Engineer: The target is a putative TetR family transcriptional regulator from Gammaproteobacteria: MRDAEQTRQKILEISADEIHKHGFTATSLSAILQRCKVSKGALYHHFPNKMELGYAVFEEIYTPMFLALWQPAVEVDDPIAGLSEFFKLMSTESSCEEVVCGCPLNNLCQEMSAIDEGFRLRILNMQQQLNQLIAINLQRVSAQLRPDIDFSQVAYFIVASFHGSSSLSKSSQNKELFSKVINELCQYIANLRNG

The starting nanobody, numbered sequentially, is: QVQLVESGGGLVQPGGRLRLSCAASGFPFSYLKMQWYRQSPGTERELVAAILRTPGITDYGDSVKGRFTISRDNAKTTVYLEMNSLKPEDTATYYCSADNYFFTYWGRGTQVTVSS

The two are predicted to dock like this:
């Protein structure tokens, strides 16, 4: 019982690492089996096919981590300042793997949305959850913001700008272009305040 | 925001041992893949050891295999590097790194000096 659940979690974590590095389509099940040191039968016991493995990685690994990344940025007294600080840290912190591999959510959105309905719906659902998280927290401080703000529209713009910035980091293999776009995004966010 | 604070560096004689610690905060620790890197002046930063979120999944640089051990304590939100049989070649600044699949964060580093 505990060994089977640990095996399942090991398969998920190694698969998440492989998918992040190579994309879903290019990820090799044999490479996953080799890294996990499990038999093909053990993997298929937990995940009937590669698509089901991918869905589980998305729902159980990527989605909760992505929401946990954004939650402390907006669930603060001043979400304008929180978002700005979050993006500033992202501009100055980088690793070779993050620069090379990009954002796993954005990567899967681009790769799979036109190819597989199961991924498309899961990605959209996660995007809607993130939109609501940001929009609700901006709405909390609406008295301090310009009137007539569509908070959902603003939240989609913020997330789209972040994902676009991640794409620029990936293609340029550095954070220079990322930082330029993020500087504009931070100005946009600051300008939501009264005035 | 993620903060990483390394400790445990110092001066040690060849053949000695040290234990480095890295306390993590600002993100749920169970979501973090943890790593140790090192860098000597004039060289590129190199991977020393990595430990995944699932216990027991570790990887090591070739020059430290069998001598160094990475471990994690999720209750204390801390990753460790046990360094045994230290050599002058291990002299470097050691950096803690945390990865949540979206971003990687770095500590400020701790100095390890191995000399007679």
């Amino acid at each position: 019982m505990r060994d089977a659940e640990q095996t399942r979690q090991k398969i998920l974590e190694i698969s998440a690492d492989e998918i992040h590095k190579h994309g879903f389509t290019a990820t090799s099940l044999s490479a996953i089996l080799q890294r996990c040191k499990v038999s093909k039968g053990a993997l298929y016991h937990h995940f009937p096919n590669k698509m089901e493995l991918g869905y589980a990685v998305f729902e159980e690994i990527y989605t909760p981590m992505f929401l946990a990344l954004w939650q402390p940025a907006v669930e603060v007294d001043d979400p304008i300042a929180g978002l700005s600080e979050f993006f500033k840290l992202m501009s100055t912190e980088s690793s070779c793997e993050e620069v090379v591999c990009g954002c796993p959510l954005n990567n899967l959105c681009q790769e799979m949305s036109a190819i597989d309905e199961g991924f498309r719906l899961r990605i959209l659902n996660m995007q809607q959850q993130l939109n609501q998280l940001i929009a609700i927290n901006l709405q909390r401080v609406s008295a301090q913001l310009r009137p007539d703000i569509d908070f959902s529209q603003v939240a989609y713009f913020i997330v789209a700008s972040f994902h676009g910035s991640s794409s620029l980091s990936k293609s340029s293999q550095n954070k220079e272009l990322f930082s330029k776009v993020i500087n504009e995004l931070c100005q946009y966010i600051a300008n939501l305040r009264n005035g | 925001q993620v903060q990483l604070v390394e400790s445990g560096g110092g001066l040690v004689q060849p053949g000695g041992r040290l234990r480095l610690s890295c306390a993590a905060s600002g993100f749920p620790f169970s979501y973090l893949k943890m790593q140790w890197y090192r860098q000597s002046p004039g060289t590129e930063r190199e991977l020393v050891a990595a430990i995944l979120r699932t216990p027991g999944i570790t990887d090591y640089g070739d020059s430290v295999k069998g001598r160094f051990t990475i471990s994690r304590d999720n209750a204390k939100t801390t990753v460790y590097l046990e360094m045994n049989s230290l050599k002058p070649e291990d002299t470097a600044t050691y950096y803690c790194s945390a990865d949540n699949y979206f971003f990687t964060y770095w500590g400020r580093g701790t100095q390890v000096t191995v000399s007679s």

Analyst: All structures and binding effects here are computed predictions, not measurements.

Engineer: Binder L52 touches target E13, while binder T104 contacts target S95 and hydrogen-bonds to E98. Should we expect L52K and T104E to improve binding?

Analyst: Yes, improvement is expected, making this the incumbent. K52 adds a salt bridge to target D17, plausibly outweighing repulsion from nearby R35. E104 keeps only the S95 contact. Neither mutation is tested alone.

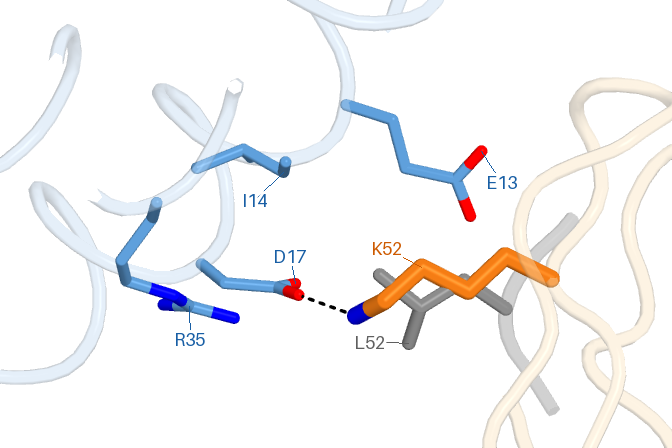
L52K near target E13, D17 and R35, with the old side chain gray, the new orange and target residues blue. In every panel, a dashed line is a polar contact in that particular model; the text goes by what most predictions agree on, which may be fewer bonds.

Engineer: Binder P28 and Y31 touch target A68, and binder Y101 hydrogen-bonds to target D17. Are P28T, Y31M and Y101F likely to be harmful?

Analyst: Yes, likely very harmful. No reliable pose emerges, so contacts cannot explain why.

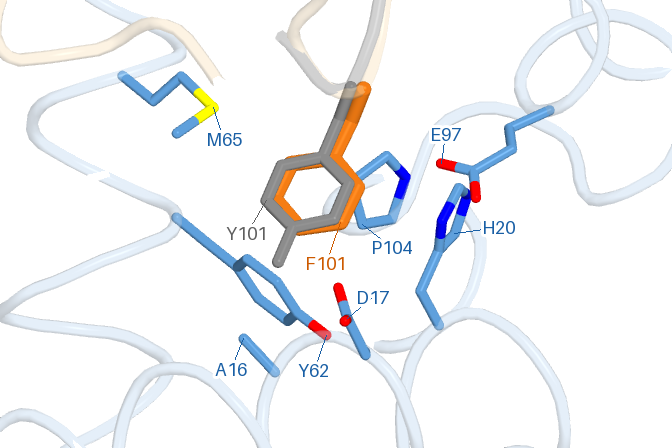
Y101F near target D17, H20, Y62 and M65.

Engineer: Binder G56 has no stable contact, and I57 meets target K10. Would G56Y and I57V hurt the interaction?

Analyst: Yes, they are predicted to hurt. Y56 reaches target Q6 and V57 retains K10, but binder T54 loses its hydrogen bonds to target E13, possibly explaining the decline.

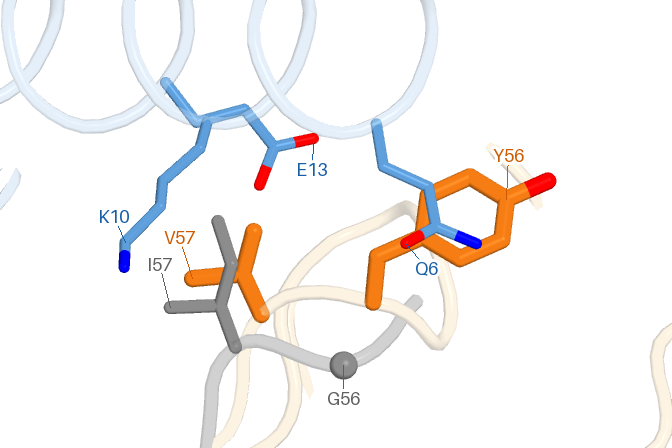
G56Y and I57V near target Q6, K10 and E13.

Engineer: Binder T54 hydrogen-bonds to target Q9 and E13, and binder N100 touches target M65. Should G56Y help alongside T54G and N100V?

Analyst: Yes, expect improvement, and all three carry forward. The pose shifts: Y56 lies against target K10 and E13, V100 meets target L69, and binder K52 gains a salt bridge to target E97. G54 keeps a backbone bond to E13 and may make room for the tyrosine.

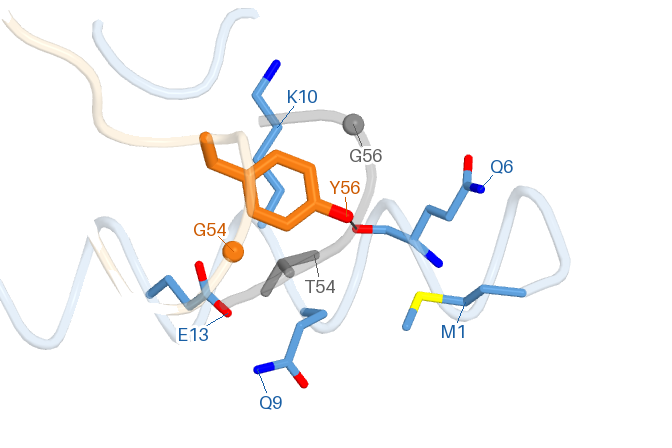
T54G and G56Y near target Q9, K10 and E13.

Engineer: Binder R53 and Y56 contact target E13, and binder E104 hydrogen-bonds to target S95. Are R53A, Y56R and E104P likely to harm binding?

Analyst: Yes, the predicted loss is large. In a shifted pose, A53 only grazes the target, R56 has no consistent partner, and P104 meets target L89 and E93. Losing the packing around E13 may contribute.

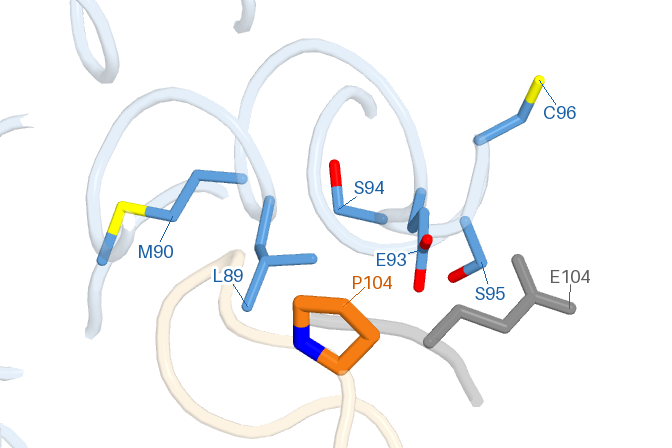
E104P near target L89, E93 and S95.

Engineer: Would milder mutations of that E13-contacting pair, R53K and Y56F, hurt?

Analyst: Yes, weaker binding is predicted. Both still touch target E13, and F56 also meets target Q6, Q9 and K10, so the contacts offer no clear explanation.

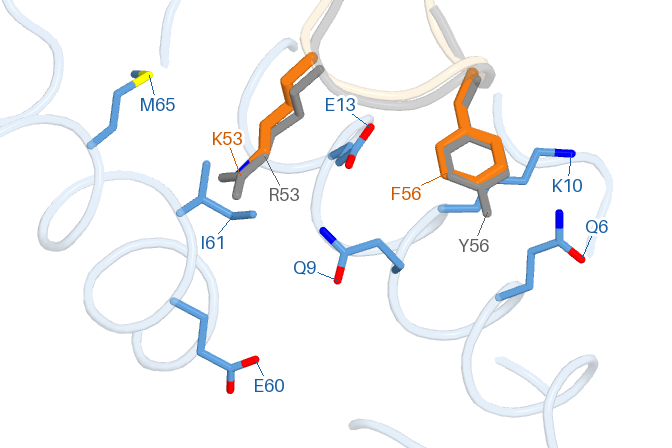
R53K and Y56F near target Q6, Q9, K10 and E13.

Engineer: Binder F27 and V100 touch target L69, and R53 rests against target E13. Should F27L, R53L and V100I improve things?

Analyst: No, expect no meaningful change, so the incumbent stays. L53 and I100 preserve their contacts while L27 disengages, suggesting that neither F27's ring nor R53's charge is essential.

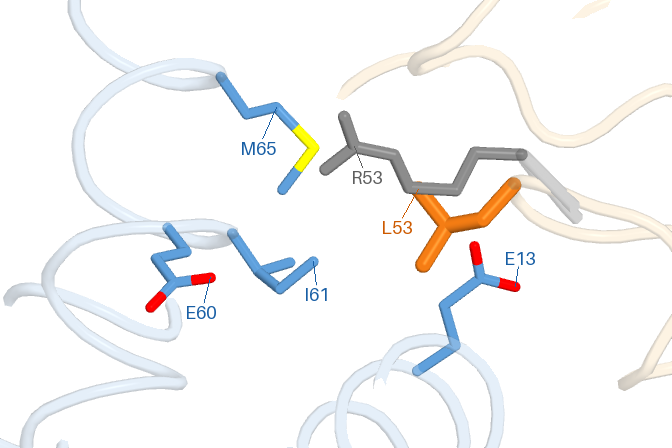
R53L near target E13, E60 and I61.

Engineer: Binder S30 and P55 make no lasting contacts. Are S30V and P55G likely to be harmful?

Analyst: No, likely beneficial, and this becomes the incumbent. V30 stays uninvolved, G55 brushes target E13, and binder K33 gains a salt bridge to target E97. Replacing rigid proline may let CDR2 settle better.

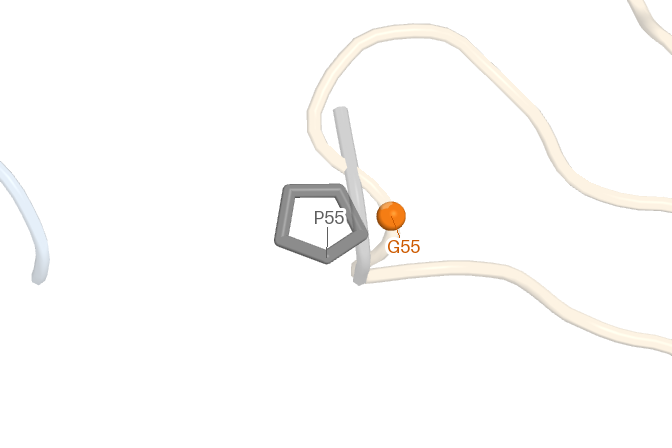
P55G, with no target residue close enough to draw.

Engineer: Binder Y101 nestles among target M65, F66, L69, E98, C103 and P104, while binder E104 bonds to target S95's backbone. Would Y101K and E104R hurt?

Analyst: Yes, a steep decline is predicted. K101 forms a salt bridge with target E98 but loses C103 and P104, while R104 hydrogen-bonds to S95. Lysine probably suits this largely hydrophobic pocket poorly, though reversing the charge at binder position 104 could also matter.

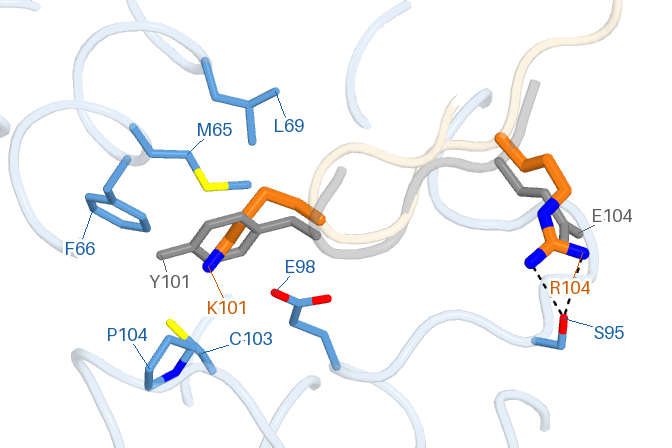
Y101K and E104R near target M65, F66, S95 and E98.

Engineer: Binder F27 touches target A68 and L69, G55 skims target E13, and Y56 hydrogen-bonds to target Q6's backbone. Should F27G, G55A and Y56F help?

Analyst: No, expect a large decline. G27 loses contact, A55 still skims E13, and F56 keeps its packing without the hydrogen bond. The missing hydroxyl or altered loop flexibility could be responsible.

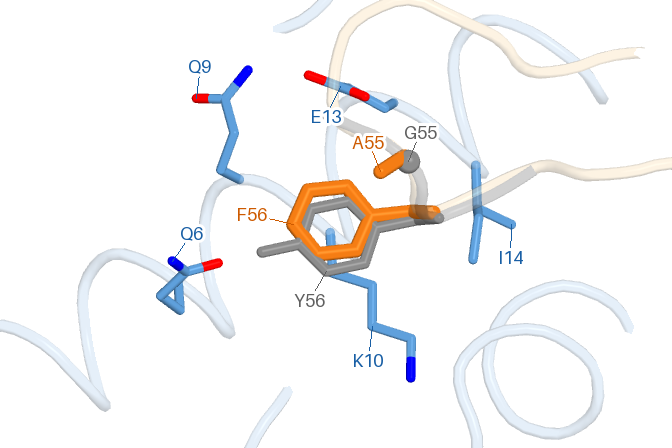
G55A and Y56F near target Q6, K10 and E13.

Engineer: Binder I57 lies against target E13, I14 and D17, and binder D99 against target C96. Are I57Y and D99L likely to be harmful?

Analyst: Yes, severely so in the prediction. Y57 hydrogen-bonds to target E18 and R35, and L99 retains C96. However, binder K33 loses its salt bridge, and binder R53 and G54 lose contacts with E13. Added bulk may displace these neighbours.

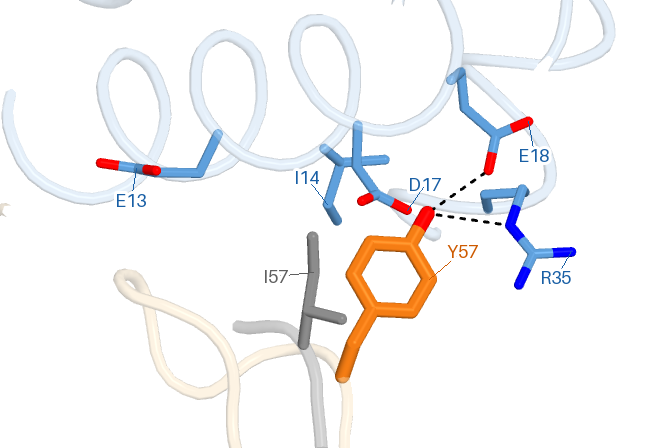
I57Y near target I14, D17, E18 and R35.

Engineer: Binder Y31 touches target P64, M65 and A68, and G54 bonds to target E13. Binder F102 fills a target pocket including M90, V99, F162 and F178. Would Y31M, G54A and F102N hurt?

Analyst: Yes, much weaker binding is expected. M31 loses A68, A54 keeps its bond, and N102 touches only M90. A small polar side chain probably leaves this greasy pocket underfilled, although its effect isn't isolated.

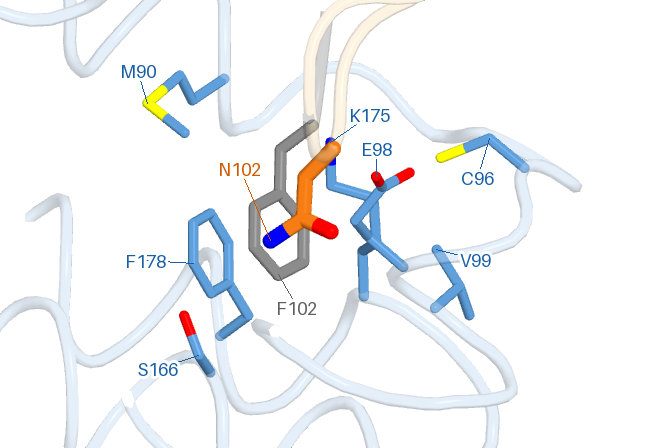
F102N near target M90, V99, K175 and F178.

Engineer: Binder R53 contacts target E13 and I61, and Y56 spans target Q6 to E13. Should R53E and Y56L improve binding?

Analyst: No, expect a sharp drop. E53 puts negative charge beside E13, and L56 loses Q6 and Q9. Repulsion and reduced packing plausibly combine.

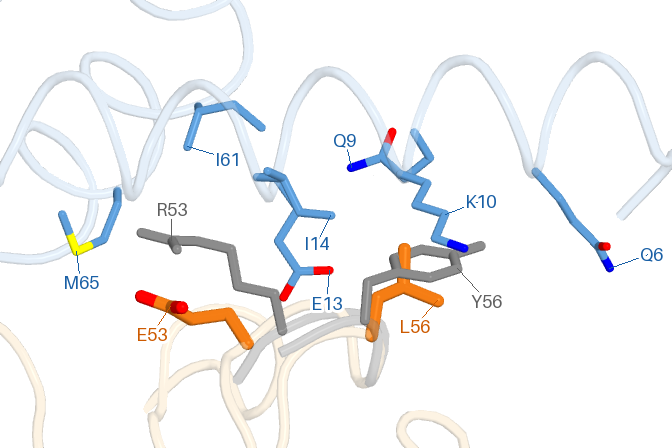
R53E and Y56L near target Q6, Q9, E13 and I61.

Engineer: Binder Y31 sits on the target's P64 patch, and G54 meets target E13 through its backbone. Are Y31W and G54F likely to be harmful?

Analyst: No, likely neutral, leaving the incumbent in place. W31 trades target A68 for I61, and F54 adds packing against target Q9, E13 and I61. The bulk seems tolerated but unrewarded.

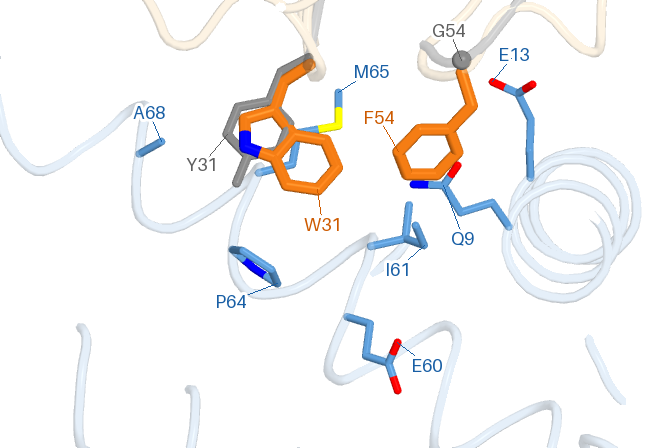
Y31W and G54F near target Q9, E13, I61 and P64.

Engineer: With binder R53 against target E13 and F102 in the target's M90 pocket, would R53E and F102V hurt?

Analyst: Yes, a decline is predicted. E53 again approaches E13, while V102 keeps target M90 and V99 but loses F162 and F178. Binder Y101 shifts toward that pocket, perhaps compensating partly.

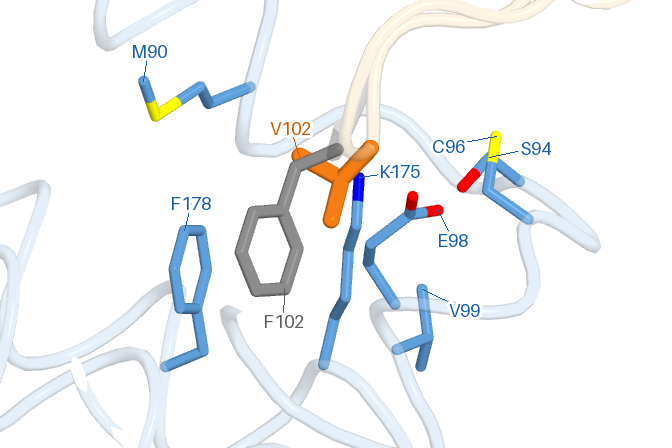
F102V near target M90, S94, V99 and K175.

Engineer: Which design is best overall?

Analyst: The incumbent carrying S30V, L52K, T54G, P55G, G56Y, N100V and T104E, predicted to bind far better than the start: QVQLVESGGGLVQPGGRLRLSCAASGFPFVYLKMQWYRQSPGTERELVAAIKRGGYITDYGDSVKGRFTISRDNAKTTVYLEMNSLKPEDTATYYCSADVYFFEYWGRGTQVTVSS

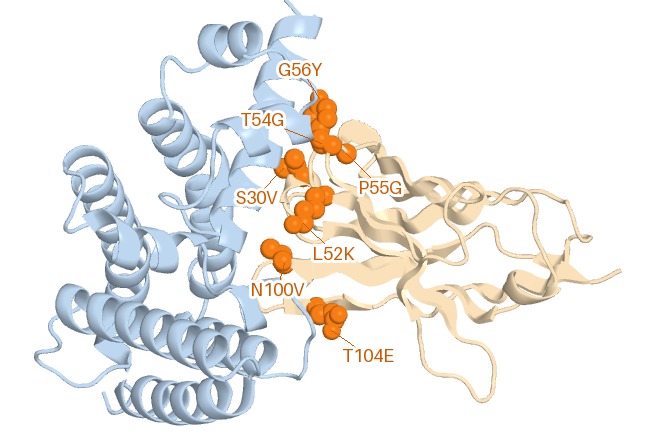
The final complex, target pale blue and binder pale orange, with mutated side chains as orange spheres.

Engineer: What does this target want from a binder?

Analyst: The predictions favor a hydrophobic CDR3, with V100 and aromatic Y101, F102 and F103 covering the target around M65, L69 and M90. In CDR2, they favor glycines at 54 and 55, with Y56 and I57 along the target's E13 helix. Binder lysines pair with target acids, K52 with D17 and E97, and K33 with E97.

They disfavor an acid at binder position 53, lysine at 101, smaller side chains at 102, and replacing Y56. Because the mutations come in groups, each preference remains an inference.